Side-chain substitutions in a minibinder against a PH domain-containing protein

The target was a PH domain-containing protein from Myxococcota.

Target sequence: MEILMSRTKKTAVLVAERGGEWSEWVEPLRDDVDDIAIVLQRQGESPSELATRVRERVAELQLEGELVAAALVGGDRWDPDTLSARSLMIRAIVSQMVPTGQGRLFLDGGGRAGRGRHAMQALAAVVEDQVGGGIAVLTQSPAVAPMAPARAA

Starting minibinder sequence: SLSEEAREDIEELLDYLLRDVDPEEAEEIKEELLDAVEEYGVSEPRTLRKLIGLIYFQPGADEVVRELREFIREIRRGQ

Structure prediction before any mutation:
């Protein structure tokens, strides 16, 4: 019998708005996943167009396996249309993540404007309330890595 | 008390949230919220947290109105 016991494929998605420094997120996300999808905002692409592509990509990943990690790297904009698109992208990601207590969602504010930082902090707090501990919501940059348990050594 | 920049940010978010609400009602809610925030010294982070939460969930216009009116009541109750 050649039927193999298939384990669920583990996937991650990295989303970056224009101006977000996304490349440093690749290594933190690749741990313990089989595939990483990267969705970068194109020059001239509106926030809503990016959100549409993210929704489609996340839906494809759901068909391929279990979404266990994600990062949304924000640019320096904070206007309501950008915030709305970020919200749609986060909700699409969260709705597809398995609430196992091991899922990780990174929200990076990215931008230099104080207004953008405050908005991303508020978004992170809202998402933390929504997921209620079923998914770890992390707002630190990869350079200030979360305090992972030392047992990995 | 809100800075001028914070007040402008809050007004921009409120205009977005209330875009599908009757203009007269939307203006009333905006003024009542800003009056309550200033009168009771509600912080910018607390106010942003509420407004960003509504942007995040994107409820319909009726629910936005209900949520903002309840927030105003919470502020006036000292909660």
């Amino acid at each position: 019998m050649e039927i193999l016991m298939s384990r669920t494929k583990k996937t991650a998605v990295l989303v970056a708005e224009r101006g977000g420094e996304w490349s440093e997120w690749v290594e933190p996300l690749r741990d313990d996943v089989d595939d990483i999808a990267i969705v970068l905002q194109r020059q001239g692409e509106s926030p809503s167009e990016l959100a549409t592509r993210v929704r489609e990509r996340v839906a494809e990943l759901q068909l391929e396996g279990e979404l266990v990690a994600a990062a949304l790297v924000g640019g320096d904009r904070w206007d309501p249309d950008t915030l709305s698109a970020r919200s749609l992208m986060i909700r699409a990601i969260v709705s597809q993540m398995v609430p196992t207590g091991q899922g990780r969602l990174f929200l990076d504010g990215g931008g230099r404007a104080g207004r953008g930082r405050h908005a991303m902090q508020a978004l992170a707090a809202v998402v933390e309330d929504q997921v209620g501990g079923g998914i770890a919501v992390l707002t630190q940059s990869p350079a200030v890595a979360p305090m992972a348990p030392a047992r990995a050594a | 008390s809100l800075s001028e920049e914070a007040r402008e940010d809050i007004e921009e978010l409120l205009d977005y949230l209330l875009r599908d609400v009757d203009p007269e009602e939307a203006e009333e809610i905006k003024e009542e919220l800003l009056d309550a925030v200033e009168e009771y010294g509600v912080s910018e982070p607390r106010t942003l947290r509420k407004l960003i939460g509504l942007i995040y969930f994107q409820p319909g216009a009726d629910e936005v109105v209900r949520e903002l009116r309840e927030f105003i009541r919470e502020i006036r109750r000292g909660q």

All structures and binding effects described here were predicted by computation, and none is an experimental finding.

The first step made the swaps E44T and Y56N in the binder's third helix. Glu44 only grazed target His118, whereas Tyr56 lay against target Ser87, Ile90, Arg91, Leu123, Val126, Val127 and Gln130, hydrogen bonding to Gln130 and, through backbone, to Arg91. With these swaps, the binder was predicted to bind far more loosely, and the starting design remained the reference, the best design so far. The variant could not be placed with confidence, plausibly because a small, polar asparagine cannot fill that largely hydrophobic patch.

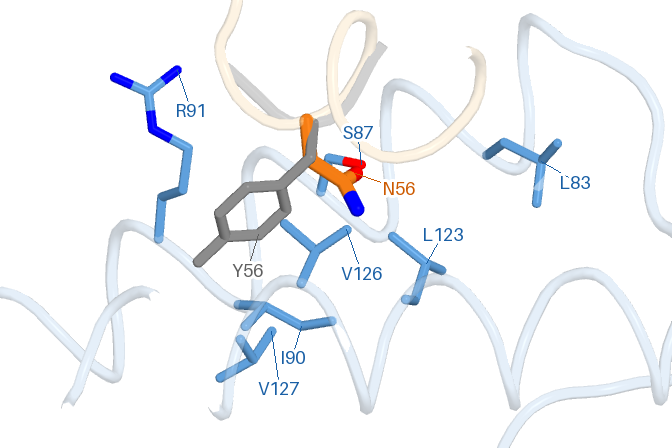
Y56N, laid onto the earlier design's pose, with the old side chain gray, the new one orange and target residues, including Ile90, Arg91 and Leu123, blue. In every panel, a dashed line is a polar contact in that particular model; the text goes by what most predictions agree on, which may be fewer bonds.

The second step combined E44R with P45Q, replacing the same glutamate and a neighbouring proline that had no stable target contact. Predicted binding improved, and the variant became the reference. Arg44 packed against target His118 and hydrogen bonded to it, while Gln45 rested on target Ala122. The longer side chains probably bridged a gap, although the gain could not be assigned to either alone.

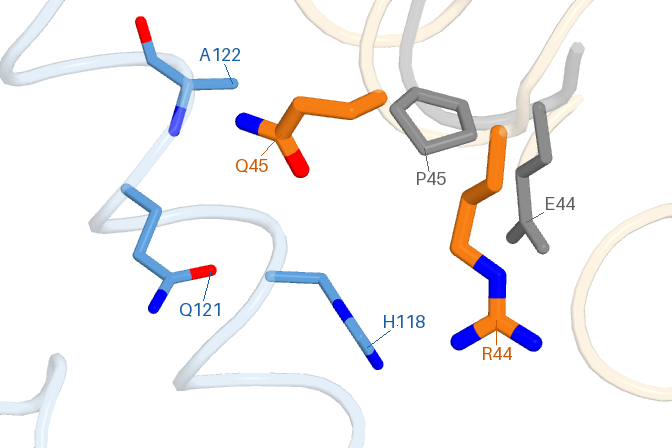
E44R and P45Q beside target His118, Gln121 and Ala122.

The third step paired Y56K, at the tyrosine covering the hydrophobic patch, with Q58L in the following loop, where Gln58 hydrogen bonded to target Ser84 and touched target Leu88. The prediction was a large impairment, and the reference was kept. No reliable binding mode emerged. Burying a charge and removing a hydrogen-bonding amide could both have contributed.

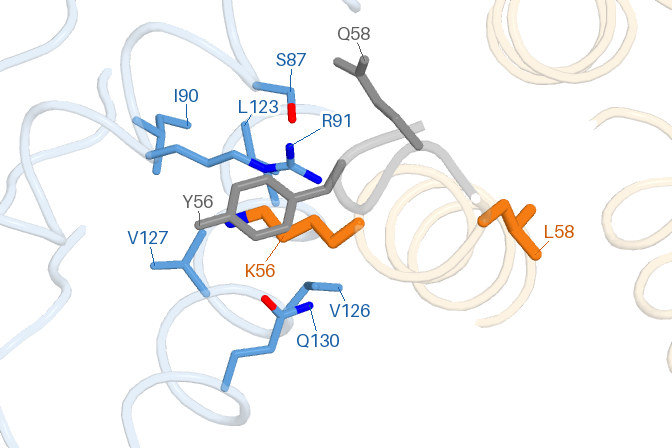
Y56K and Q58L with target residues including Ser87, Arg91 and Val126.

The fourth step introduced P59V in that loop and E67Q in the fourth helix, where neither original residue was in steady contact with the target. In a word, predicted binding was better, and both swaps were carried forward. The new residues made no steady contact either. Elsewhere, binder Gln45 gained a hydrogen bond to the backbone of target His118, and binder Ile55 lost its packing on target Leu83. The contacts did not clearly explain the gain, which may have been indirect.

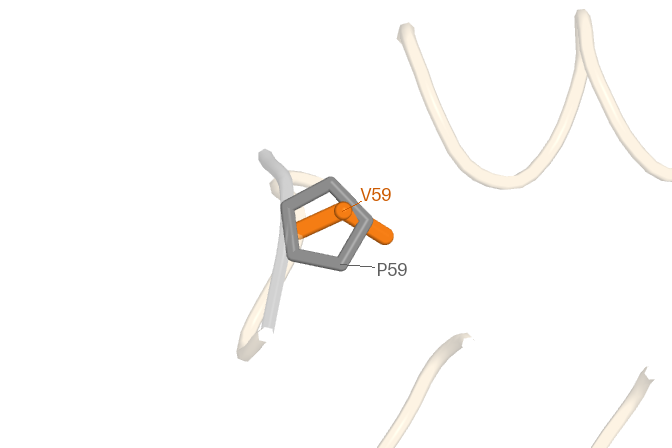
P59V, with no target residue near enough to be drawn.

The fifth step made R44H and I52W in the third helix. Arg44 had engaged target His118, and Ile52 had nestled among target Leu83, Ala119 and Leu123. Against the reference, the variant lost heavily on predicted affinity and was dropped. His44 made no lasting contact. Trp52 met target Leu83, Ala122 and Leu123 and hydrogen bonded to the Ala119 backbone, but binder Glu12 and Leu13 came away from target Pro80, and binder Ile55 from target Ser84. The bulky indole may have wedged the surfaces apart.

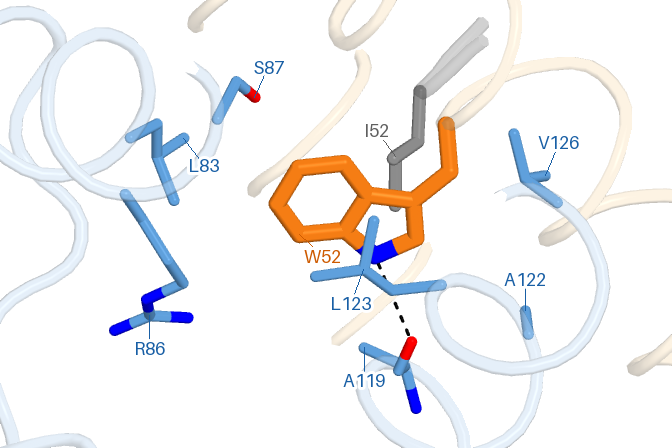
I52W among target residues including Leu83, Ala119, Ala122 and Leu123.

The sixth step evaluated R44K and I52R, replacing the same two residues and their respective polar and hydrophobic contacts. This binder was predicted to bind far more weakly than the reference, which stood. Its position on the target was uncertain. Since lysine resembles the arginine it replaced, the likelier cause was the charge brought into the nonpolar site of binder Ile52.

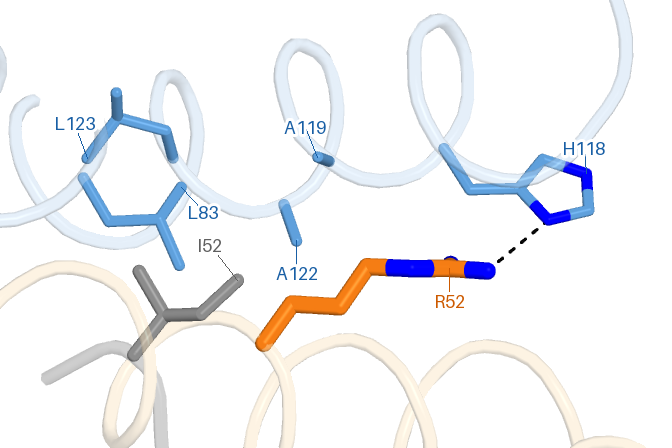
I52R with target residues including Leu83, Ala119 and Leu123.

The seventh step, Q45N, shortened the binder side chain that hydrogen bonded to the backbone of target His118. Once this swap was made, the modelled binder held the target much more loosely, so Gln45 was retained. Asn45 had no steady contact, and binder Asp9 lost its packing on target Arg115, although binder Ile55 regained target Leu83. With one methylene fewer, the amide apparently fell short of its partner.

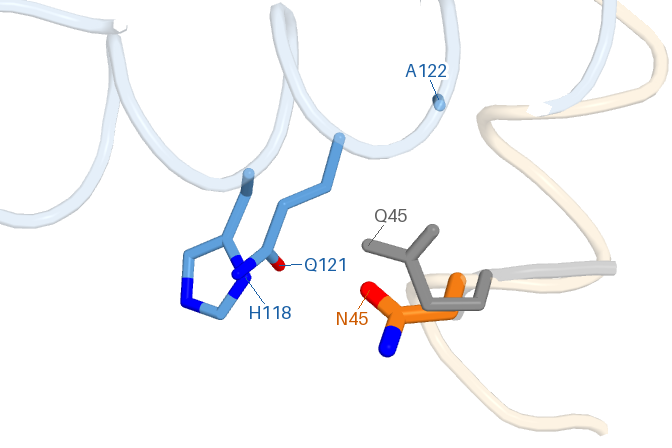
Q45N near target His118, Gln121 and Ala122.

The eighth step joined E5D in the first helix to I55K in the third. Glu5 had rested on target Arg115, and Ile55 on target Ser84. Computed binding deteriorated sharply, and neither swap was kept. Asp5 lost contact, while Lys55 hydrogen bonded to target Ser84 and the backbone of target Pro80. Binder Gln58, however, let go of target Ser84 and Leu88, and binder Leu13 left Pro80. The lysine seemed to have made its bonds at its neighbours' expense.

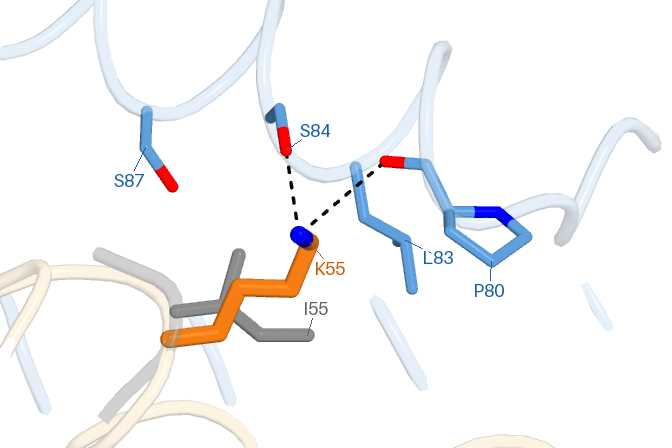
I55K against target Pro80, Leu83, Ser84 and Ser87.

The ninth step made E5T and D9E in the first helix. Both original residues touched target Arg115, with Asp9 forming a salt bridge to it and also packing on target Trp78. The prediction was an impairment, leaving the reference unchanged. Thr5 had no stable partner, Glu9 kept only Trp78, and binder Gln45 lost its hydrogen bond to target His118. Releasing Arg115 was a likely cost, and conserving the charge at position 9 had not conserved the salt bridge.

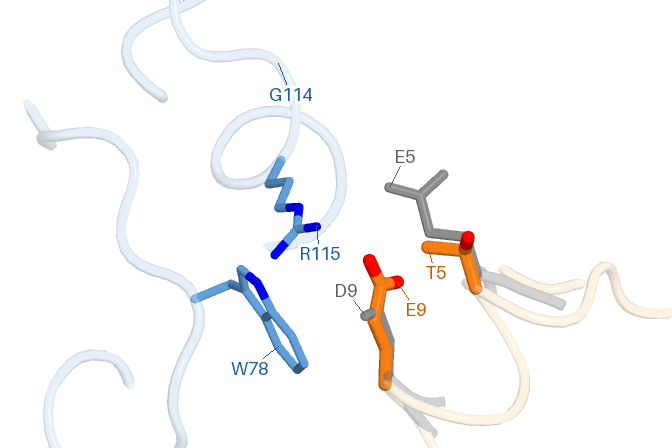
D9E and E5T beside target Trp78, Gly114 and Arg115.

The tenth step combined E8D with R44D. Binder Glu8 had merely brushed target Arg115, while Arg44 was bonded to target His118. The computed verdict was, in a word, worse, and the variant was set aside. Neither aspartate held a contact, and binder Gln45 again lost its backbone partner. The weakened hold on His118 probably mattered more than the peripheral change at position 8.

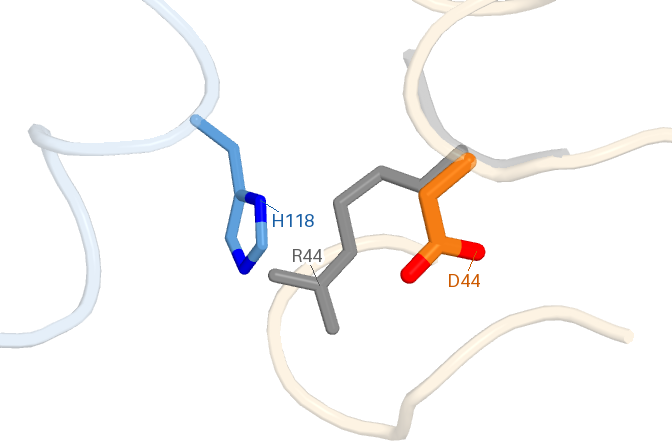
R44D next to target His118.

The eleventh step, D9Y, replaced the aspartate that lay on target Trp78 and paired with target Arg115. The variant won on predicted affinity and became the reference. Tyr9 packed against target Trp78, Arg115 and Ala119 and hydrogen bonded to the Trp78 backbone. Binder Glu5 and Gln58 gained hydrogen bonds to the backbones of target Arg115 and Ser84, respectively, and binder Ile55 recovered target Leu83, while binder Glu12 and Leu13 left Trp78. The ring's broader packing and these adjustments apparently outweighed the lost salt bridge.

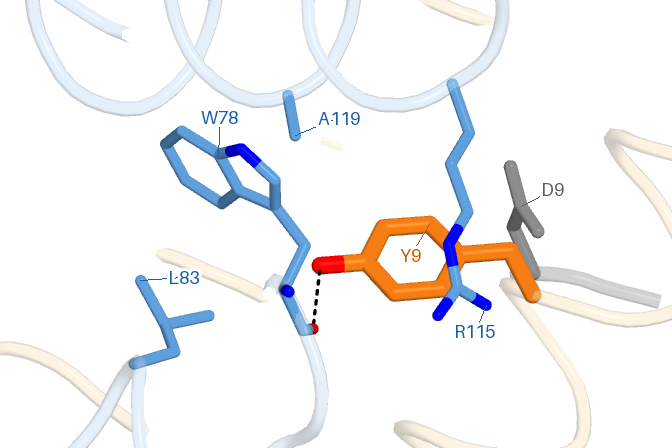
D9Y among target Trp78, Leu83, Arg115 and Ala119.

The twelfth step evaluated Y56F, removing the hydroxyl from the tyrosine that covered the hydrophobic patch and hydrogen bonded to target Gln130. This binder was expected to bind about as strongly as the reference, which was retained. Phe56 preserved every contact except that bond, suggesting that the ring did most of the work.

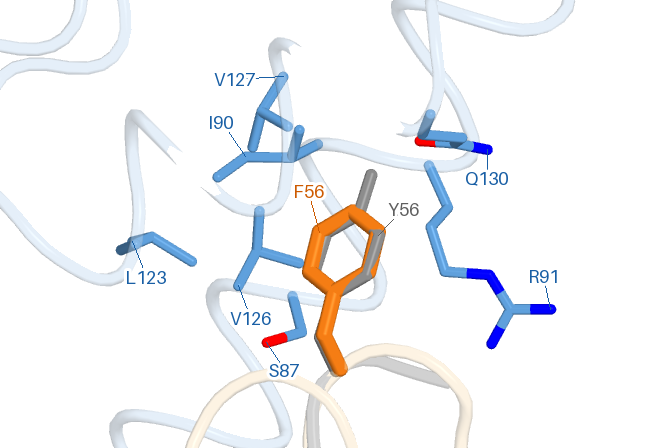
Y56F with target residues including Ile90, Val126 and Gln130.

The thirteenth step made R49W and I55W in the third helix. Arg49 had lain on target Ala125 and formed a salt bridge with target Asp129, and Ile55 had touched target Leu83 and Ser84. With both tryptophans in place, predicted binding was far looser, and the swaps were discarded. No dependable complex was obtained, perhaps owing to crowding, the missing salt bridge or both.

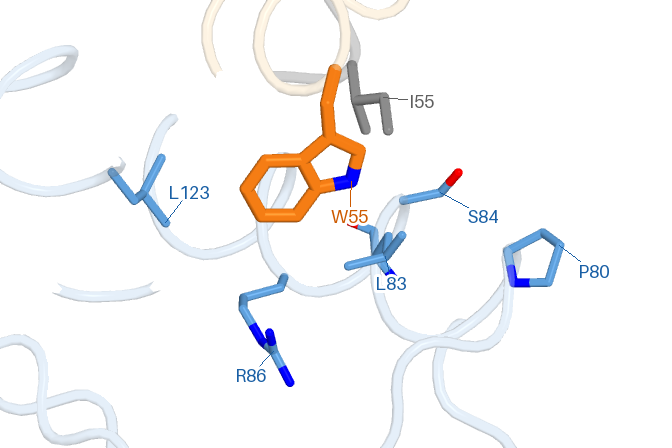
I55W near target residues including Pro80, Leu83 and Ser84.

The fourteenth step tested E5D alone, with Glu5 now touching target Gly114 and hydrogen bonding to the backbone of target Arg115. Modelled binding remained comparable, and the reference stayed. Asp5 formed a salt bridge with Arg115 instead, seemingly an even trade. This pointed to I55K as the main liability in the eighth step, although the reference had changed in between.

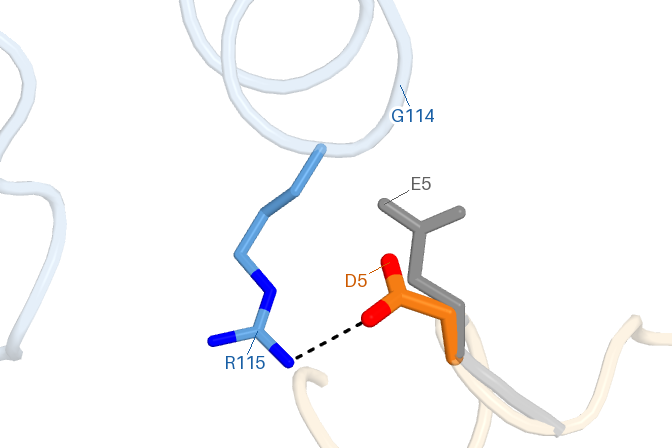
E5D beside target Gly114 and Arg115.

The fifteenth step paired Y9F with Y56R, altering the binder tyrosines at target Trp78 and at the hydrophobic patch, respectively. A large impairment was predicted, and neither swap was adopted. The binder found no convincing placement. As with asparagine and lysine, losing the ring at position 56 was the probable cause, so little could be concluded about Phe9.

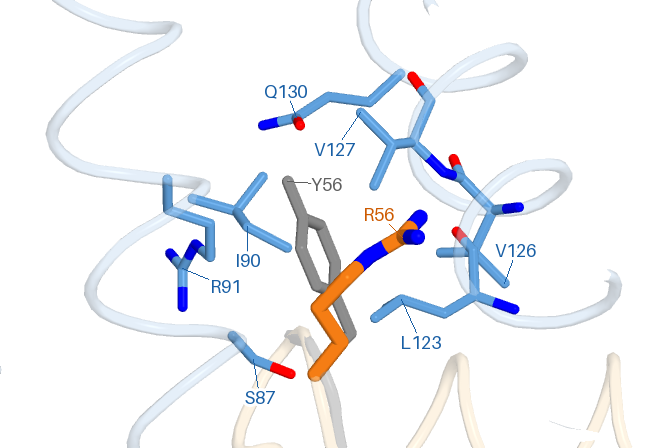
Y56R, laid onto the earlier design's pose, with target residues including Ile90, Arg91 and Val127.

The sixteenth step made L13V in the first helix, where Leu13 rested on target Pro80, and R44Q, at the arginine bonded to target His118. In a word, the predicted effect was neutral, and the reference was unchanged. Val13 scarcely reached Pro80, and Gln44 packed on His118 without the hydrogen bond. Reaching the histidine therefore seemed to matter more than carrying a positive charge.

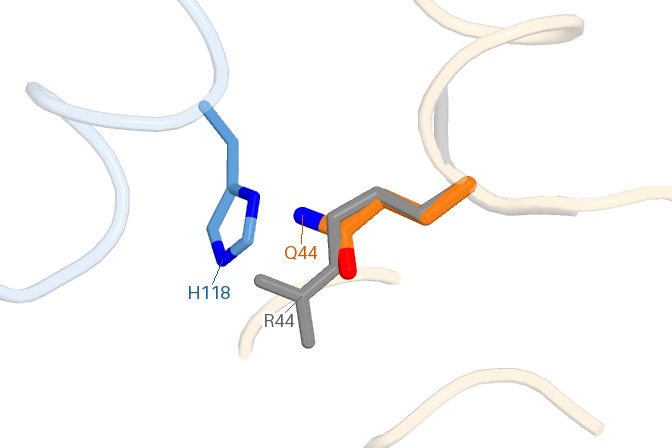
R44Q next to target His118.

The seventeenth step combined R44Q and Y56F, at residues that hydrogen bonded to target His118 and Gln130, respectively. The variant roughly tied with the reference on predicted affinity and did not replace it. Gln44 still lay against His118, and Phe56 kept the hydrophobic patch while losing Gln130. Both hydrogen bonds appeared dispensable, even together.

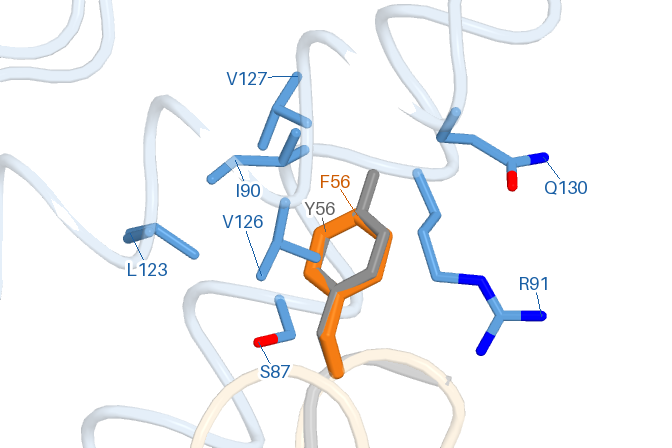
Y56F among target residues including Ile90, Leu123, Val126 and Gln130.

The best design overall was thus that of the eleventh step. It carried D9Y, E44R, P45Q, P59V and E67Q, had a confidently modelled interface, and was predicted to bind far better than the starting design.

Final sequence: SLSEEAREYIEELLDYLLRDVDPEEAEEIKEELLDAVEEYGVSRQRTLRKLIGLIYFQVGADEVVRQLREFIREIRRGQ

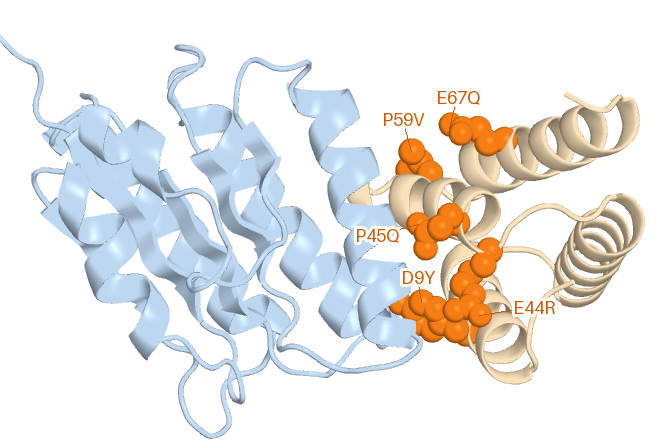
The whole final complex, with the target pale blue, the binder pale orange and the side chains that differ from the start as orange spheres.

Taken together, the predictions favored an interface carried by the binder's first and third helices, with an aromatic ring on each: tyrosine at position 9 against target Trp78, Arg115 and Ala119, and tyrosine or phenylalanine at 56 against target Ile90, Leu123, Val126 and Val127. At target His118 they favored side chains with reach, namely arginine or glutamine at binder position 44 and glutamine at 45. Binder Val59 and Gln67 helped as a pair without steady contacts, while aspartate at 5 and valine at 13 were tolerated.

The predictions disfavored shortening binder Gln45. On the less certain evidence of paired swaps, they also favored keeping the compact, hydrophobic Ile52 and Ile55 against target Leu83, Arg49 opposite target Asp129, and Gln58 at target Ser84. By the same evidence, the binder residues to avoid were glutamate at 9, aspartate at 44, tryptophan or a positive charge at 52 or 55, and asparagine, lysine or arginine in place of the ring at 56.